The binder covers a stretch of β-strands and neighbouring loops on a DUF4362 domain-containing protein from Lachnospiraceae, along with the protein's C-terminal tail. This surface mixes aromatic and aliphatic patches with acidic side chains, while the tail is basic.

Target sequence: MDCSNPVKLLLSVSFDYTIEMAYQNNDILNTPDAKSINTGRLNLFIENVNNKISDCVFITTFGLDGPPTTSILKFDGNTISYTFDNSRYSKIPGDISSHKIKKIYTEKNKDGDNLIFTSYHAVTFDNVDYTIFNDFVFINVKRRY

Starting minibinder, 63 residues: SEREELLKVAKEIREELIKKGVKIFQIITKDYTYIDDKGKEKSGRAKFIFHQPGQLIPIIVLN

Co-folded model of the target and the binder:
């Protein structure tokens, strides 16, 4: 996969991007019912960064309304970048930003007695902490929408 | 319906998060009420999960 220009890649993502397309593209993804798919690929990206092996992954979130949101983690062997499209909320066409990441870390979390999750974080050099993916486990829930 | 009411609540929470400039992951638990398909008022409790404003709104209905 040619990941030399993450901004250009995000501009080319179809407005009709589906879960099936994201799966075929080997994305790390959350479905609208908050299931987490392909978390192992994100763990591999983190391992590759630690071993100084270049890598590139797509993370796609499917919400209950609106189009999905895709972001890209890229490591060129030296620098990690996190690139995402904010245009749906900013209302600025092509509002894609790219940020240099100084570290990626994970946390194991619990929210009440209903939700356990591992959160994945990318921290910029000016200390903005992005939650880039969550691997959810639900307990004692009646249904998910 | 329950789903319609939960989506309405989720949109209201999302609007408030955007207004406050909240750009980080949030889990919000709220009680809600709705009118079922027989006209009866029902209630529940749900978690609303947001990665960044408007990216993910999973709704988890609690027992």
């Amino acid at each position: 996969m040619d990941c030399s220009n993450p901004v250009k890649l995000l501009l080319s993502v179809s407005f009709d991007y589906t879960i099936e397309m994201a799966y075929q593209n080997n994305d790390i993804l959350n479905t609208p019912d908050a299931k987490s798919i392909n978390t192992g690929r994100l763990n591999l990206f983190i391992e590759n960064v630690n071993n100084k092996i270049s890598d590139c992954v797509f993370i796609t979130t499917f919400g209950l309304d609106g189009p999905p949101t895709t972001s890209i983690l890229k490591f060129d062997g030296n620098t990690i970048s996190y690139t995402f499209d904010n245009s749906r909320y900013s209302k600025i066409p092509g509002d894609i930003s790219s940020h240099k990441i100084k570290k990626i870390y994970t946390e194991k979390n619990k929210d009440g007695d209903n939700l356990i999750f591992t959160s994945y974080h990318a921290v910029t050099f000016d200390n903005v902490d992005y939650t880039i993916f969550n691997d959810f486990v639900f307990i004692n829930v009646k249904r998910r929408y | 319906s329950e789903r319609e009411e939960l989506l309405k609540v989720a949109k209201e929470i999302r609007e408030e998060l955007i207004k406050k400039g909240v750009k980080i992951f949030q889990i919000i638990t709220k009680d809600y009420t709705y009118i079922d398909d027989k006209g009866k008022e029902k209630s529940g409790r749900a978690k609303f999960i947001f990665h960044q404003p408007g990216q993910l709104i999973p709704i988890i209905v609690l027992n």

All structures and outcomes here are computed predictions, with no experiment to confirm them. Each candidate is made from, and compared with, the best design so far, called the reference.

## Candidate 1: F25T/P53E/G54Y

The model says F25T/P53E/G54Y weakens the interface. Binder F25 lies against target F117, T131, N134 and F136, whereas threonine only grazes T131. The pose shifts, with E53 meeting target Y130 and Y54 trading a backbone hydrogen bond to target R88 for contact with N86. Lost aromatic packing may contribute, but no substitution is isolated.

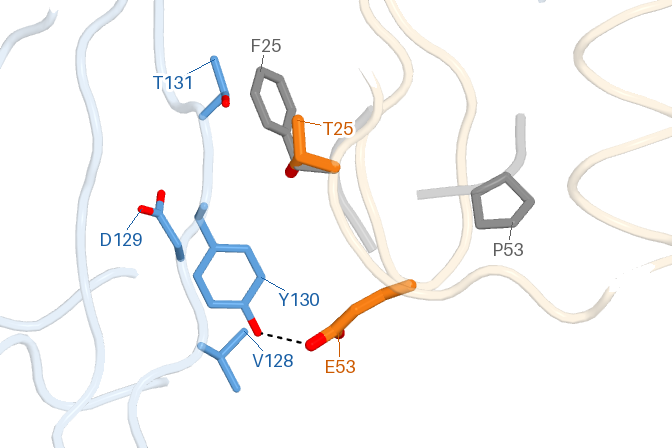
F25T and P53E near target Y130 and T131, with the old binder laid onto the new pose; old side chains are gray, new ones orange and target residues blue. Throughout, dashed lines are the polar contacts of just the one model drawn; a bond that most other predictions lack is treated as absent in the text.

## Candidate 2: I27K/Q55F/V61Y

Within the binder, I27K/Q55F/V61Y sharply decreases predicted affinity. In the reference, I27 rests on target D111 and F117, Q55 on target T69, and V61 along the target's tail. The variant cannot be placed reliably, so there are no new contacts to explain the loss.

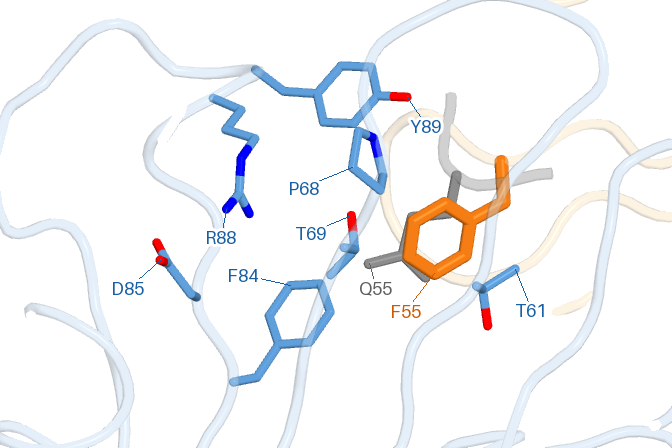
Q55F with target T61, T69, F84 and Y89.

## Candidate 3: V61E

Consider V61E, which is predicted to hurt binding. Binder V61, in the third strand, makes backbone hydrogen bonds with target K142 and R143 and packs against both and Y145. Glutamate gives these up for target N114. Although the tail is basic, this position seems to need nonpolar packing more than an opposite charge.

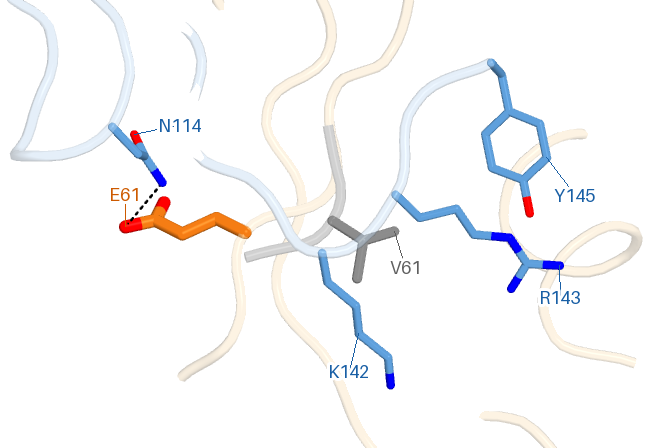
V61E with target N114, K142, R143 and Y145.

## Candidate 4: F25Y

With F25Y, the modelled complex stays about as strong as before. Tyrosine keeps only target N134 among the phenylalanine's partners, so the contacts do not explain this tolerance. The starting design remains the reference.

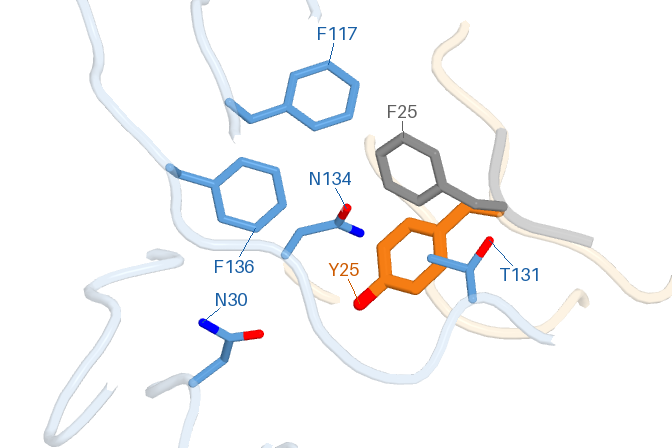
F25Y with target F117, T131, N134 and F136.

## Candidate 5: I59Y/L62S/N63W

Of the reference and the I59Y/L62S/N63W variant, the better predicted binder is the reference. Binder I59 touches target L64 and pairs with the backbone of Y145; tyrosine instead reaches target N30, A34 and T61. S62 retains little contact with target N114, and W63 meets target V141 without the former hydrogen bond to N140. Together they may loosen the hold on the tail.

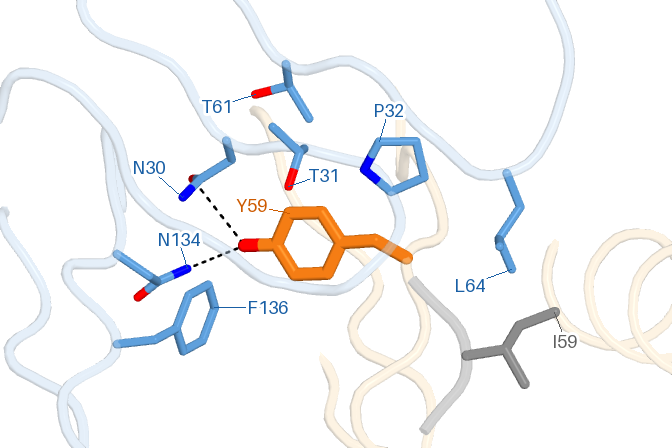
I59Y near target N30, T61 and L64, with the old binder laid onto the new pose.

## Candidate 6: I24R/I49L/P58L

The model says I24R/I49L/P58L strengthens the interface. Binder loop residue I24 has no steady partner, but arginine forms salt bridges with target E107 and D129 and hydrogen bonds with Y105 and H121. L49 keeps target F136, and L58 adds target R144 to A34. The pose shifts, and binder K23 pairs with the backbone of target T131.

A long, positive side chain reaching an acidic patch is a plausible explanation, though the substitutions are not separated. All three carry forward in the new reference.

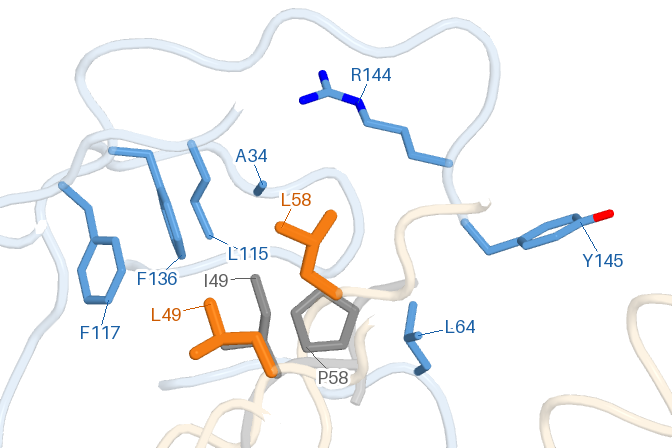
P58L and I49L with target A34, F136 and R144.

## Candidate 7: E2N/I27L/K47A

The E2N/I27L/K47A change greatly lowers the binder's expected affinity, and no dependable pose emerges. It removes the charges behind the salt bridges from binder E2 to target R143 and binder K47 to target D111, which may matter. It also reshapes position 27 beside target D111 and F117.

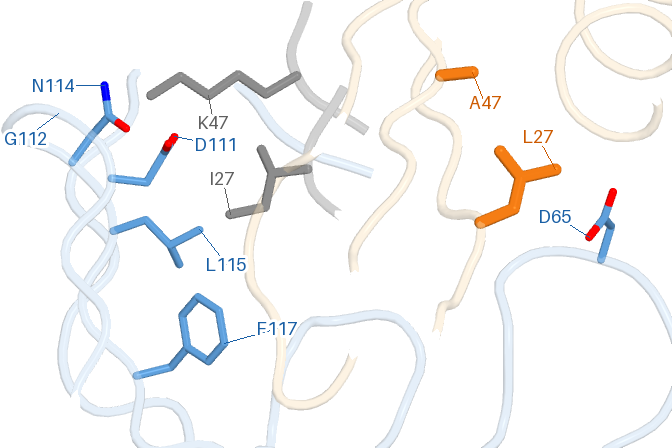
I27L and K47A near target D111, N114 and F117, with the variant laid onto the earlier pose.

## Candidate 8: I57A/I60V/V61Y

Take I57A/I60V/V61Y, which hurts modelled binding. Shortening binder I57 sacrifices packing against target F136, though A57 bonds to the backbone of target L64. Position 60 moves from target V141 to F138, and Y61 lies against target R144 and Y145 without the backbone bond to R143. The third strand may fit less well as a whole.

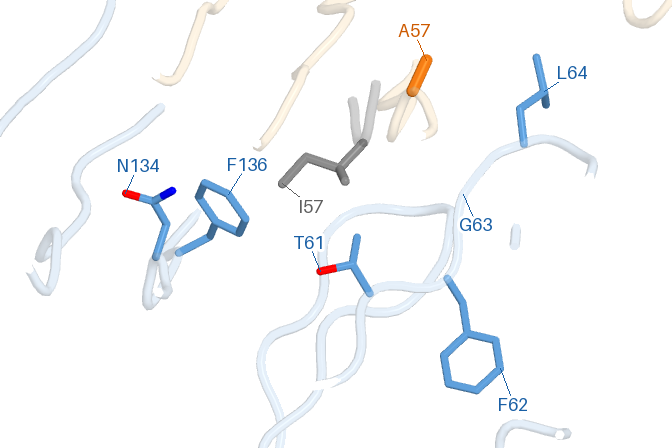
I57A with target L64 and F136.

## Candidate 9: I18L/L56K/L62S

Owing to I18L/L56K/L62S, the complex is predicted to weaken. Binder L56 packs against target L64 and pairs with its backbone; lysine instead meets target T61 and G63 and bonds to the backbone of D65, G66 and P67. L18 loses target Y89, and S62 has no lasting partner. The new polar contacts apparently do not repay the losses.

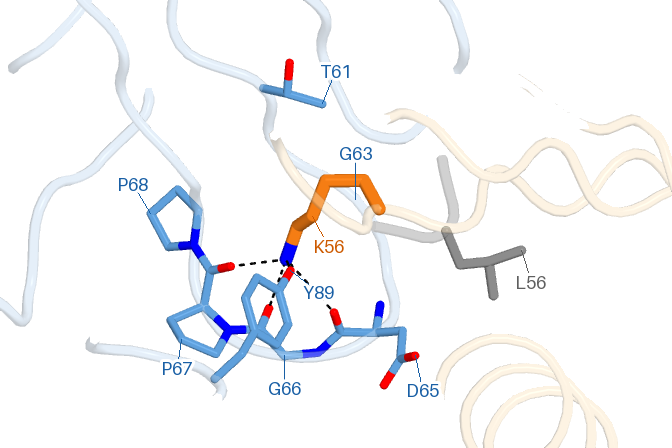
L56K with target T61, G63, D65, G66 and P67.

## Candidate 10: L58F/I59M/I60P

Between the reference and L58F/I59M/I60P, the reference is by far the better predicted binder. F58 leaves target A34 and R144 for P32 and L64, M59 loses its backbone pairing with target Y145, and P60 only brushes the tail. Proline lacks a backbone NH and suits strands poorly, so it may add to the disruption.

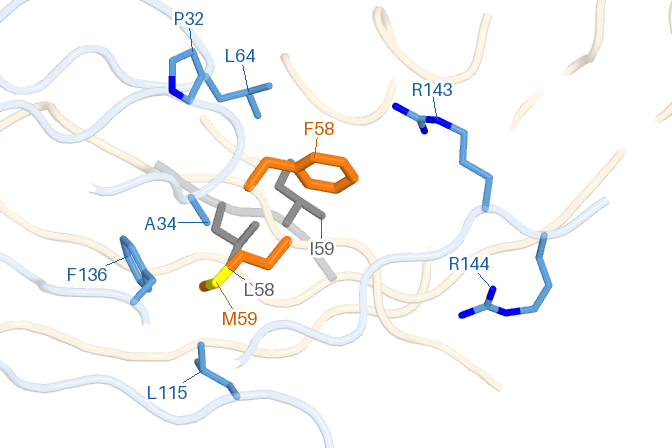
L58F and I59M with target P32, A34, L64 and L115.

## Candidate 11: K47H

The model says K47H greatly weakens the interface. Binder K47, in the second strand, forms a salt bridge with target D111 and a hydrogen bond with N114. Histidine, shorter and mostly neutral, still hydrogen-bonds to D111 but makes neither original interaction. The pose shifts, and binder E2 and L6 lose their tail contacts, suggesting that lysine's charge and reach help position the whole binder.

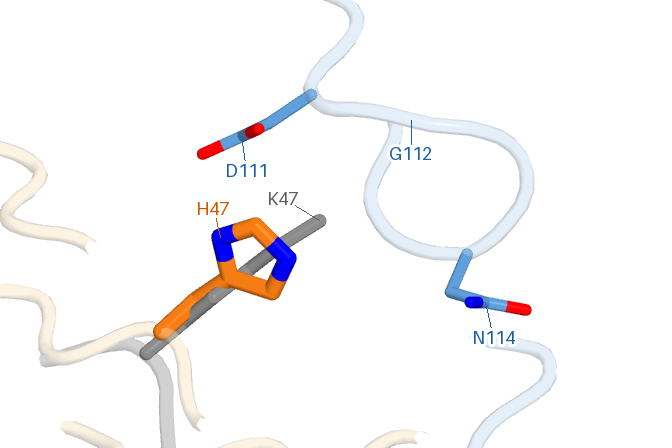
K47H with target D111, G112 and N114.

## Candidate 12: I18W/R24N/I27H

Within the binder, I18W/R24N/I27H decreases computed affinity. W18 still meets target Y89, while H27 keeps target F117 but loses D111. Short, neutral N24 gives up the salt bridges to target E107 and D129, a possible but unisolated cause.

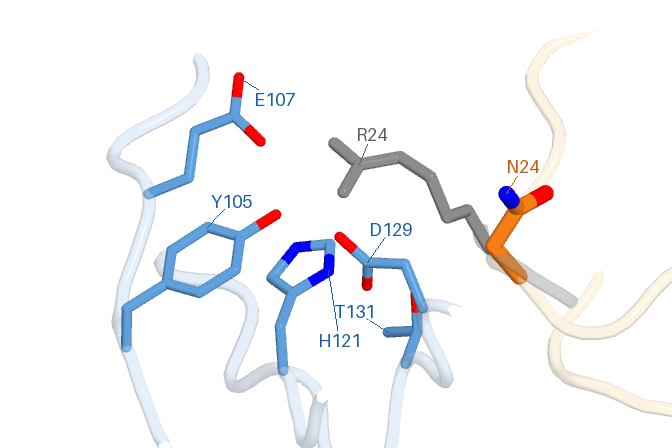
R24N with target Y105, E107, H121 and D129.

## Candidate 13: V61L

Consider V61L, which is predicted to help binding. Leucine keeps valine's backbone bond to target R143 and its packing against R143 and Y145. Elsewhere, binder F25 returns to target N134 and F136 from N109 and S119. The longer aliphatic chain may fit the tail better, although its unchanged partners do not establish why. This candidate becomes the reference.

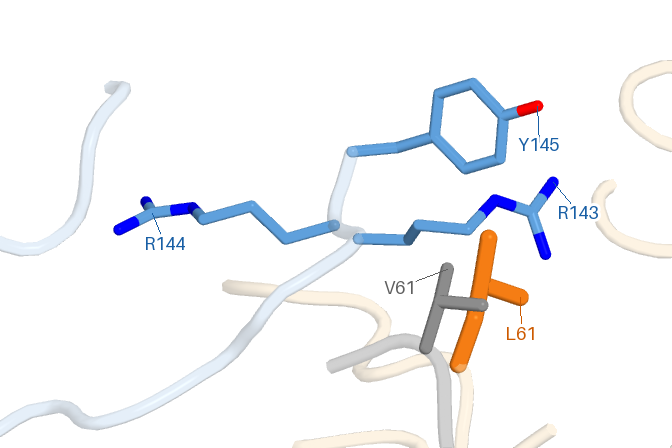
V61L with target R143, R144 and Y145.

## Candidate 14: Q55H

Owing to Q55H, the modelled complex weakens. Binder Q55 nestles among target T61, G63, T69 and Y89, hydrogen-bonding to T69 and the backbone of T61 and P67. Histidine merely skims Y89, perhaps because its rigid ring cannot follow the glutamine into this site.

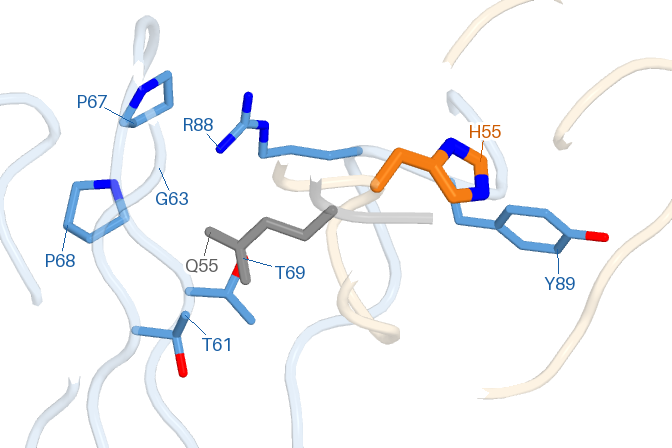
Q55H with target T61, P67, T69 and Y89.

## Candidate 15: F25V/H51N/L58S

Of the reference and F25V/H51N/L58S, the reference is expected to bind far better. Smaller side chains replace binder F25 against target F117 and F136, H51 against target T61 and I132, and L58 against target R144. Lost packing is a reasonable guess, but the variant has no trustworthy pose.

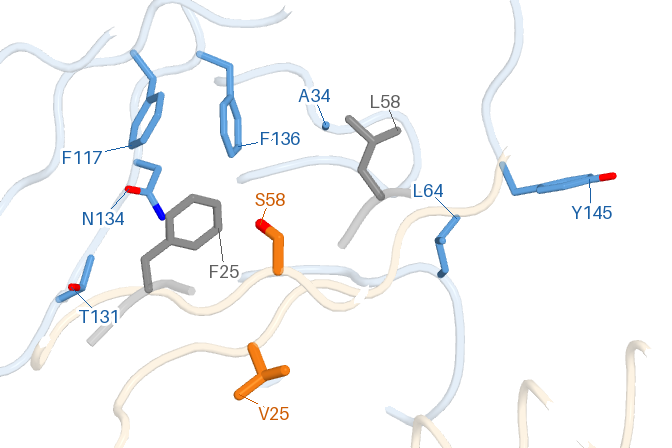
F25V and L58S near target A34, F117 and F136, with the variant laid onto the earlier pose.

## Candidate 16: R24K/H51N/Q55I

The model says R24K/H51N/Q55I leaves the interface about as strong. K24 touches target D129 without salt bridges, N51 moves to target T131, and I55 packs against target T61, T69 and Y89 without hydrogen bonds. Filling the site at position 55 may therefore matter more than polar bonding, and the salt bridges at position 24 appear dispensable in this combination. The reference stays.

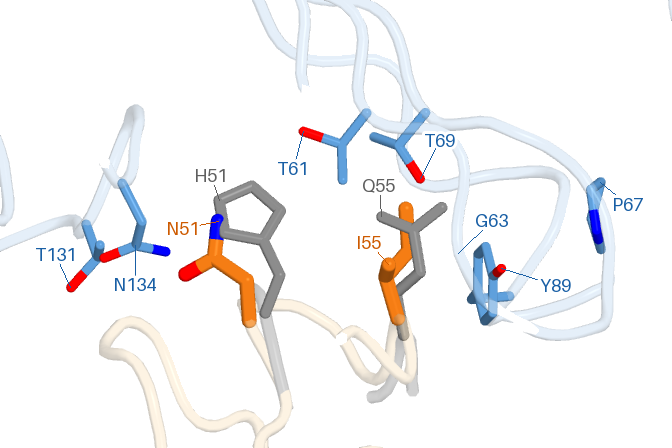
Q55I and H51N with target T61, T69, Y89 and T131.

## The resulting design

The best design is candidate 13, which carries I24R/I49L/P58L/V61L. It has a confidently modelled interface and is predicted to bind far better than the start.

Final sequence: SEREELLKVAKEIREELIKKGVKRFQIITKDYTYIDDKGKEKSGRAKFLFHQPGQLILIILLN

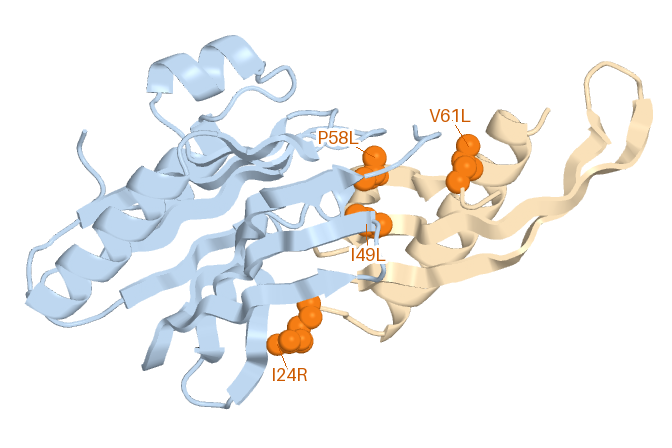
The final complex, with the target pale blue, the binder pale orange and side chains that differ from the start as orange spheres.

## What the target wants

The predictions favor an aliphatic third strand, with binder L56, I59 and L61 pairing with the backbones of target L64, Y145 and R143, respectively. At position 61, leucine outperforms valine, and glutamate does worse than valine. They also favor lysine at binder 47, facing target D111, and a side chain at 55 that fills the site by target T61, T69 and Y89: glutamine, or possibly isoleucine.

Evidence from mostly combined substitutions points to a long, basic residue at binder 24 near target D129 and an aromatic ring at 25. It also supports keeping binder I27 against target F117 and binder E2 opposite target R143.

The predictions argue against histidine at binder 47 or 55 and, less certainly, against proline at 60, tyrosine at 59 or 61, and small side chains at 25.